The target is a bacterial PIN domain-containing protein, possibly a single domain of a longer chain. The site runs across helices and the neighboring loops and strands, and the binder is a nanobody (VHH).

Target sequence: MRLLLDTHVYLWWLQDHPKLSQHGREKILAAVEVYISSASIWEASIKVGIGKLDVDINELMAEIAGNGFQELPITTKHAATVMQLPDIHRDPFDRILVAQAMCEPLRLLTANEILIGYSELAELV

Starting nanobody: QLQLVESGGGLVQAGGSMRLSCAASRNDGIAEMGWHRQAPGKQRELVAKIISRGTYYADSVKGRFTISRDNTKNTVYLQMNSLKVEDTAVYYCAARLRFERDLYWGQGTQVTVSS

Folding the sequences together gives this model.
């Protein structure tokens, strides 16, 4: 299984947070490849800058490789694919994650039920 | 560049125990280590894996197999208890370095469980 984690799932993984279920943790551990989008680092950086999240961004970046995960850069194909998504909601970070999952393809693990409406590749954890 | 050397395989009676070892050639930047196995005519499957955030076991081996890692020796172990005939396979050590996508593989060690 090749996975893409949304921003909250990645943070919960790093924090050993109880909102990430044991089933969700086992999916991440069992995966052949796990990807973290540069969009998630961007979203986290905004939240740190406005006081909504208290993490060291350099550590968040370093933990990608430290956990054996792969960084997934945003490509022009990813960005263009956002146009194909239905107008369900407007969070640009969620929308680019779905587009990336569709393009690669990857299974997107997410905390947000709205994303299930975009694609069969999205899975609520 | 990483080389992995397995040891510990062989023949064992059903119900018995065996311990596999895998030594890595370097002590730098190993993000994950684990064991896969391939039975005759089957695809290679993940058996157990250890990373900084936890361990994974396939359902078929939970409670019987234990993975552990000695970071001072860059060695991973697989303790296999209550062995069954269906555990017969070639067991491969695998590891992933930080910043690399692909797994490194050992040469494999045969485990044969006789009834």
């Amino acid at each position: 299984m090749r996975l893409l984690l949304d921003t909250h799932v990645y943070l919960w993984w790093l924090q050993d947070h109880p909102k990430l279920s044991q089933h969700g943790r086992e999916k991440i551990l069992a995966a052949v490849e796990v990807y973290i989008s540069s969009a998630s680092i961007w979203e986290a950086s905004i939240k740190v800058g406005i006081g909504k999240l208290d993490v060291d961004i350099n550590e968040l970046m370093a933990e990608i490789a430290g956990n054996g995960f792969q960084e997934l850069p945003i490509t022009t194909k990813h960005a263009a694919t956002v146009m194909q998504l239905p107008d369900i909601h407007r969070d640009p970070f969620d929308r680019i994650l779905v587009a990336q999952a569709m393009c690669e393809p990857l299974r997107l693990l997410t905390a947000n039920e709205i994303l299930i409406g975009y694609s069969e590749l999205a899975e609520l954890v | 560049q990483l080389q992995l050397v397995e040891s510990g395989g062989g023949l064992v009676q059903a119900g018995g125990s065996m311990r596999l070892s895998c030594a890595a050639s370097r002590n730098d930047g190993i993000a994950e280590m684990g064991w896969h196995r391939q039975a005759p005519g089957k695809q290679r499957e993940l058996v157990a894996k250890i990373i900084s955030r936890g361990t994974y076991y396939a359902d078929s081996v939970k409670g019987r197999f234990t993975i552990s890692r000695d970071n001072t020796k860059n060695t991973v172990y697989l303790q296999m208890n209550s062995l069954k005939v269906e555990d017969t396979a070639v067991y491969y050590c695998a590891a992933r370095l930080r910043f690399e996508r692909d797994l490194y593989w050992g040469q494999g060690t045969q485990v044969t469980v006789s009834s």

Numbering is sequential along each chain and follows no antibody scheme. The target's site includes W13, L14, R25, E26, L29, A30, E59, E63 and A65 to N67 in helices; E33, Y35 and Q70 in strands; and A31, V32, G68 and F69 in loops.

Every structure and binding outcome here comes from computation, not experiment. Each candidate is built on and compared with the reference, the best design so far.

## Candidate 1: F99W

In the binder's CDR3, F99 rests against target A65. What does the larger tryptophan do there?

F99W is predicted to weaken binding. No reliable pose emerges, but the larger ring may be hard to accommodate.

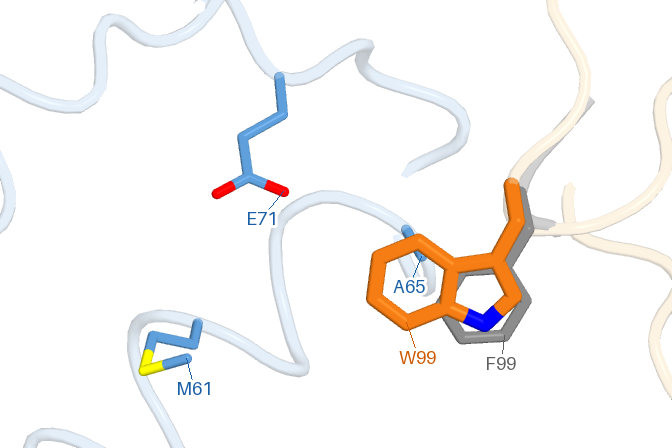
F99W near target M61, A65 and E71, with the old side chain gray, the new one orange and target residues blue. These views use one predicted model apiece and draw its polar contacts as dashes; the discussion ignores those that don't recur across predictions.

## Candidate 2: I51Q

Binder I51, in CDR2, lies against target W13 and L29. How does glutamine compare?

The calculation disfavors I51Q. Its contacts are uncertain, though a polar amide probably suits these hydrophobic neighbors poorly.

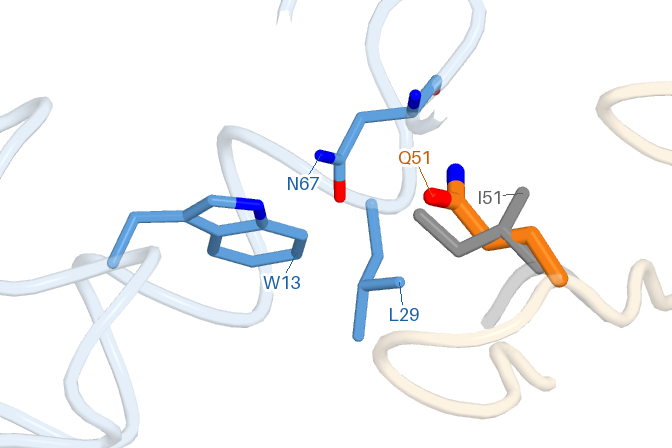
I51Q overlaid on the reference pose, with target W13, L29 and N67.

## Candidate 3: R53W and E100H

Binder R53 touches target W13, L14 and N67, forms a salt bridge with E63 and hydrogen-bonds to the L14 backbone. Binder E100 bonds through its backbone to target Q70. What follows from R53W with E100H?

The pair is inferior by the score and yields no dependable pose. Losing the salt bridge could contribute, but neither substitution is isolated.

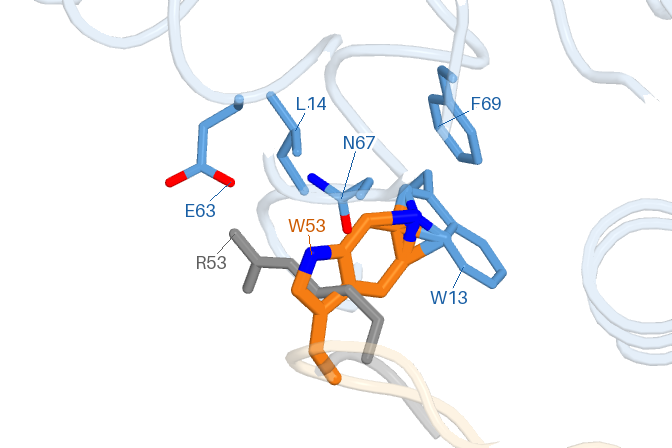
R53W with target W13, L14, E63, N67 and F69.

## Candidate 4: R101D

The binder's CDR3 residue R101 leans on target E33 and Q70. What if its charge is reversed?

R101D is predicted to bind more weakly. Its placement is unresolved, but aspartate might be repelled by target E33.

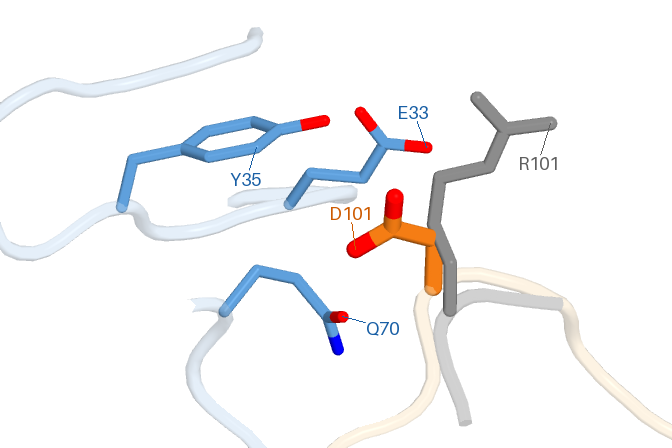
R101D overlaid on the reference pose, with target E33, Y35 and Q70.

## Candidate 5: T55Y and Y56N

In CDR2, binder T55 grazes target L29, while binder Y56 covers L29 and A30. What happens when T55Y and Y56N shift the ring by one position?

This candidate is predicted to bind worse and cannot be placed reliably. The relocated ring may not cover the same nonpolar patch.

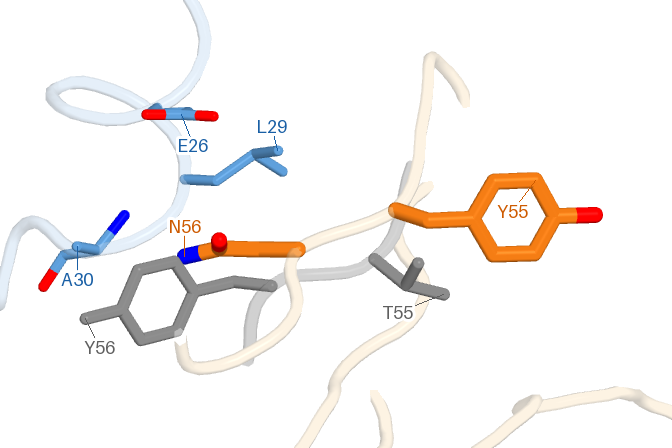
T55Y and Y56N with target E26, L29 and A30.

## Candidate 6: S52H

Binder S52, in CDR2, only brushes target G66 and N67. How does histidine fare?

S52H is predicted to strengthen binding and becomes the reference. H52 hydrogen-bonds to target E63, probably because it reaches farther than serine. Binder R53 also gains a bond from its backbone to target N67, while losing its packing against L14.

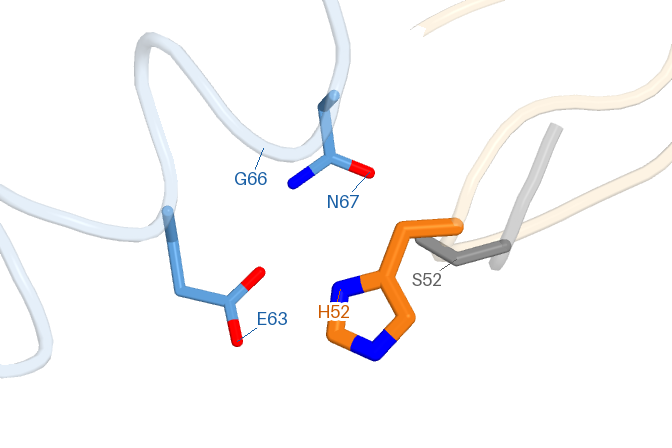
S52H with target E63, G66 and N67.

## Candidate 7: H52Y and T55V

Binder H52 now bonds to target E63, and binder T55 still skims target L29. What do H52Y and T55V do together?

They are strongly disfavored by the calculation, with no trustworthy pose. Tyrosine may be too long to reproduce histidine's bond, although valine could also contribute.

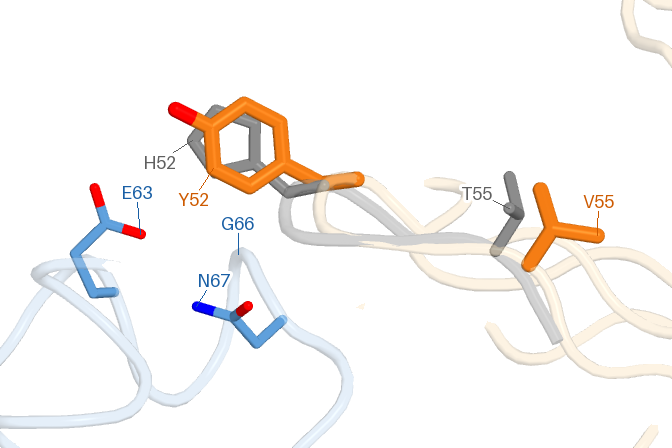
H52Y and T55V with target E63, G66 and N67.

## Candidate 8: R53K and Y56F

Binder R53 pairs with target E59 and E63 and bonds to the L14 backbone, while binder Y56 covers target L29 and A30. How do the conservative R53K and Y56F compare?

Binding is predicted to be far weaker, and the contacts are unresolved. Charge and ring both survive, so arginine's branched hydrogen-bonding group, tyrosine's hydroxyl or both may matter.

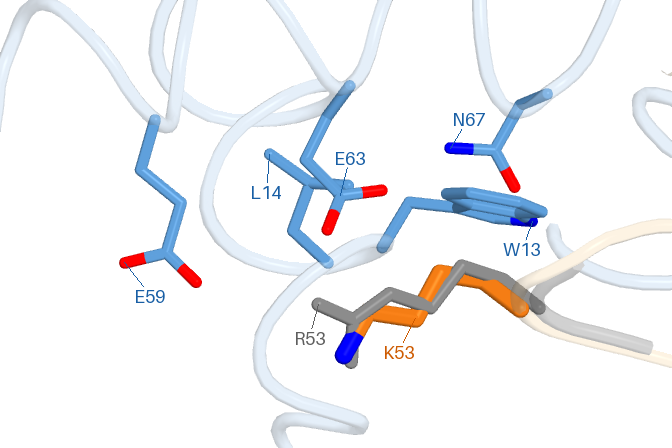
R53K with target W13, L14, E59, E63 and N67.

## Candidate 9: K49L

Binder K49, in CDR2, hydrogen-bonds to the backbone of target L29 and A31. What is the effect of leucine?

K49L is far inferior by the score and has no settled pose. A likely reason is that leucine's side chain cannot donate hydrogen bonds to backbone carbonyls.

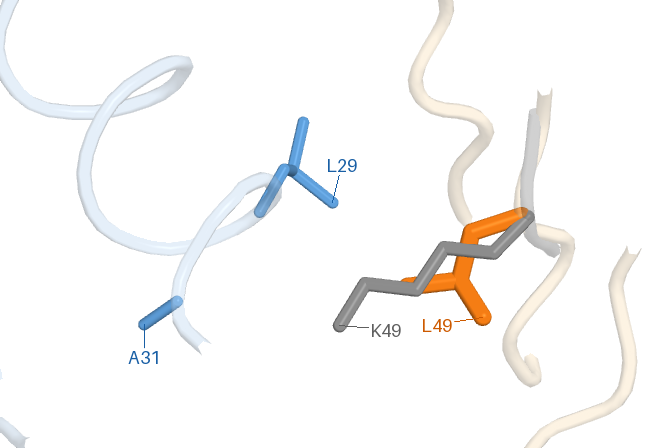
K49L overlaid on the reference pose, with target L29 and A31.

## Candidate 10: R96Q

In CDR3, binder R96 bonds to the backbone of target V32 and lies against G68. What does glutamine change?

R96Q is predicted to bind much worse. The new geometry is uncertain, but a shorter, neutral side chain may miss that backbone.

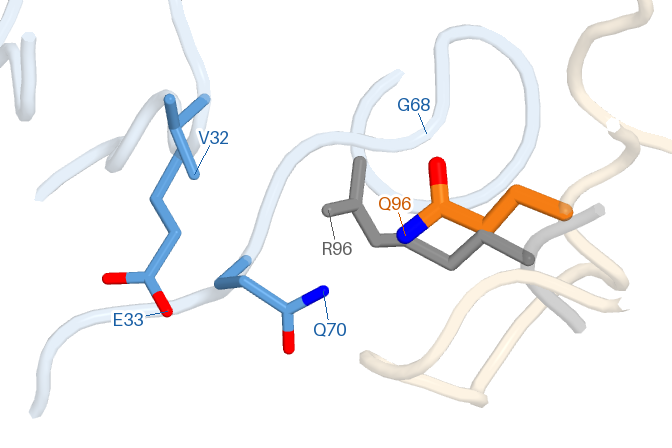
R96Q with target V32, E33, G68 and Q70.

## Candidate 11: R53I and R98Y

Binder R53 links target W13 and N67 with the acidic E59 and E63, and binder R98 sits against target A65 and G66. What comes of R53I with R98Y?

The calculation heavily disfavors the pair and offers no credible pose. Isoleucine cannot form salt bridges, which may explain some of the loss, but tyrosine's share is unknown.

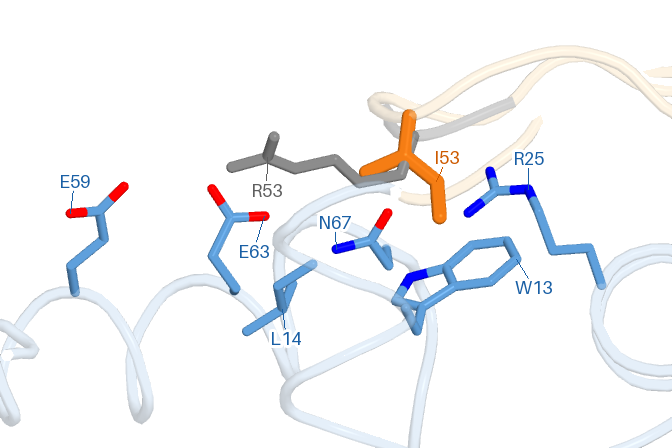
R53I overlaid on the reference pose, with target W13, L14, R25, E59, E63 and N67.

## Candidate 12: H52E and T55M

H52E replaces a binder residue bonded to target E63, and T55M replaces one at the edge of target L29. How does the combination rank?

It is predicted to weaken binding greatly. Its contacts cannot be assigned, though glutamate beside target E63 suggests repulsion, whatever methionine contributes.

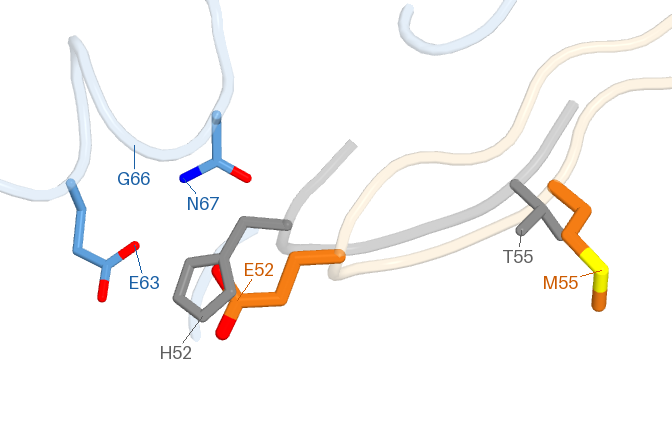
H52E and T55M with target E63, G66 and N67.

## Candidate 13: F99G

Binder F99 sets its ring against target A65. What if the side chain is removed?

F99G is predicted to bind more tightly and joins S52H in the reference. G99 makes only glancing contact with target A65 and Q70, while binder R53 regains packing against target L14 and loses its backbone bond to N67. These contacts do not explain the gain. Since tryptophan is disfavored here, the loop may prefer less bulk or more flexibility.

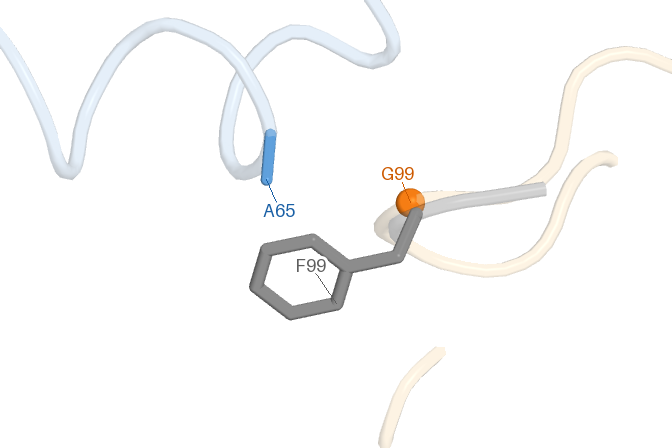
F99G with target A65.

## Candidate 14: A31N and I51S

The binder's A31, in CDR1, lightly touches target A65 through G68, and its I51 meets target W13 and L29. What results from A31N with I51S?

The candidate is much inferior by the score, and its pose is undetermined. Serine probably sacrifices hydrophobic packing, consistent with I51Q, but asparagine's effect cannot be separated.

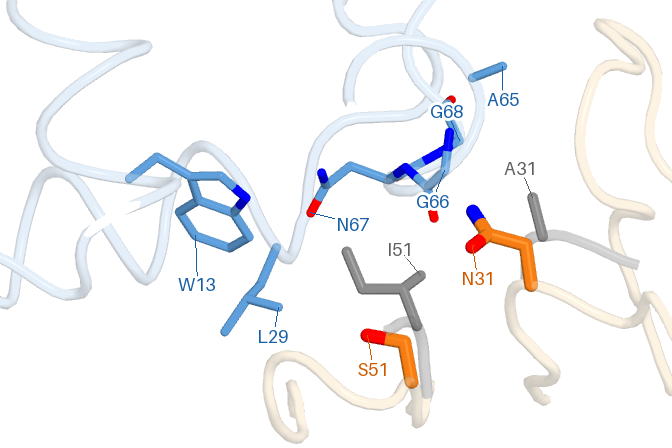
A31N and I51S with target W13, L29 and A65 through G68.

## Candidate 15: E32R

Binder E32, in CDR1, has no consistent contact with the target. How does arginine fare?

E32R is predicted to bind far more weakly, with no reliable pose. Interface contacts give no explanation, although another positive charge might disturb the binder's already basic loops.

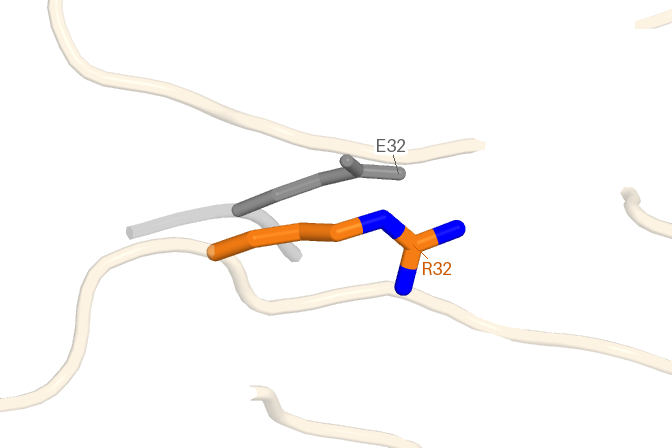
E32R, with no target residue close enough to draw.

## Candidate 16: T55S and Y56H

Binder T55 skims target L29, and binder Y56 lies over L29 and A30. What do the smaller residues of T55S and Y56H do?

The pair is sharply disfavored by the calculation. Both positions keep their partners, and binder K49 gains packing against target A30 while binder R53 gains a hydrogen bond to target N67. However, binder H52 loses its bond to target E63, which may matter but does not clearly explain so large a drop.

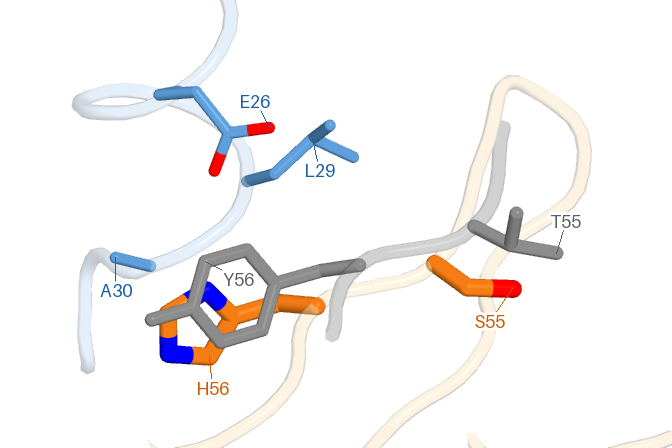
T55S and Y56H with target E26, L29 and A30.

## Candidate 17: R96I

Binder R96 still reaches target G68 and the V32 backbone. How does a hydrophobic isoleucine compare?

R96I is predicted to weaken binding severely, leaving the pose uncertain. As with glutamine, the loss of arginine's reach and charged donor group is a plausible cause.

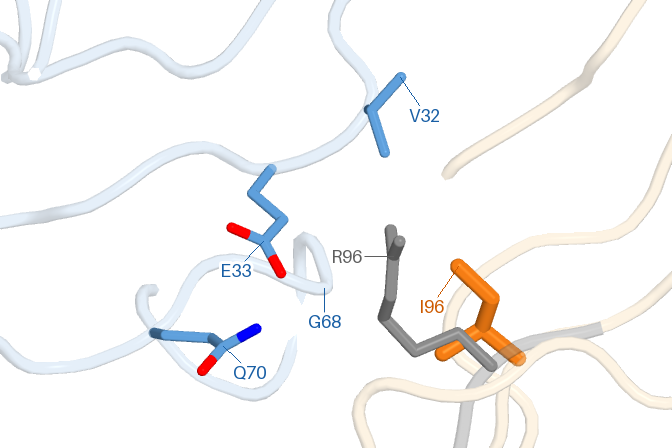
R96I with target V32, E33, G68 and Q70.

## Candidate 18: R98K and E100Q

In the reference, binder R98 touches target A65, and binder E100 bonds through its backbone to target Q70. What follows from R98K with E100Q?

The pair is superior by the score and is carried forward. K98 contacts target A65 and G66, and Q100 keeps the backbone bond. Binder K49 gains packing against target L29, while binder R53 trades packing against target L14 for a backbone bond to N67. Removing a negative charge may suit this acidic site, but neither substitution can be credited alone.

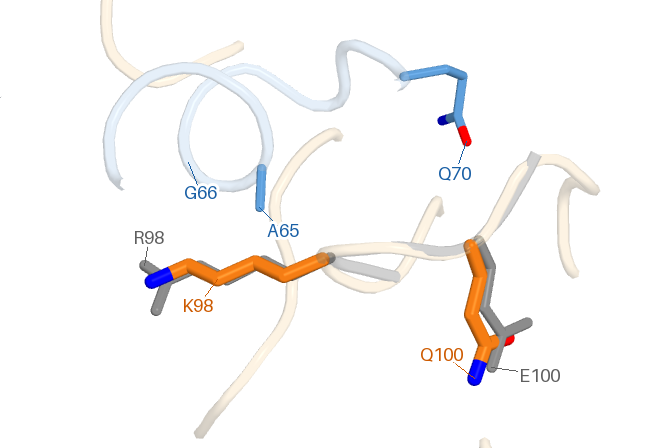
R98K and E100Q with target A65, G66 and Q70.

## Candidate 19: Q100S

Binder Q100 uses its backbone to bond to target Q70. What happens with serine?

Q100S is predicted to bind worse. That bond persists, but binder K49 loses its packing against target L29, and binder R53 its backbone bond to target N67. The side chain may indirectly influence how the nanobody sits.

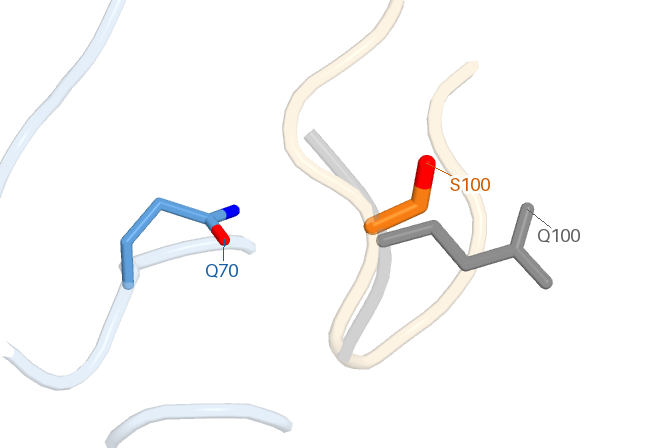
Q100S with target Q70.

## What the target wants

The best design is candidate 18, carrying S52H, R98K, F99G and E100Q. It is predicted to bind far better than the start, with moderate confidence in the modelled interface.

Final nanobody: QLQLVESGGGLVQAGGSMRLSCAASRNDGIAEMGWHRQAPGKQRELVAKIIHRGTYYADSVKGRFTISRDNTKNTVYLQMNSLKVEDTAVYYCAARLKGQRDLYWGQGTQVTVSS

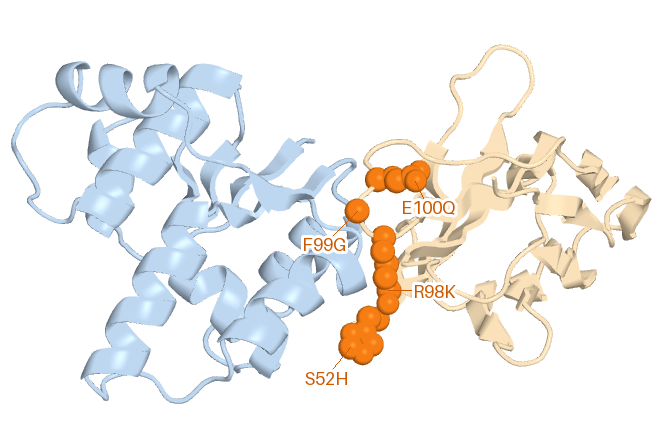
The final complex, with the target pale blue, the binder pale orange and side chains that differ from the start as orange spheres.

In the binder's CDR2, the predictions favor hydrophobic I51 against target W13 and L29, and aromatic Y56 over target L29 and A30. They also favor H52 and R53 as partners for target E63, and long, positive hydrogen-bond donors, K49 and CDR3's R96, for the target backbone at L29, A31 and V32. Binder R101 pairs with target E33, and the untested framework K62 with target E26. Elsewhere in CDR3, the preference is for glycine at 99, flanked by K98 and Q100.

The calculation argues against bulky rings at binder position 99, polar residues at 51, shorter neutral residues at 49 or 96, serine at 100, and charge reversal at 32 or 101. Replacing binder H52, R53 or Y56 is also disfavored, though that evidence comes only from paired substitutions.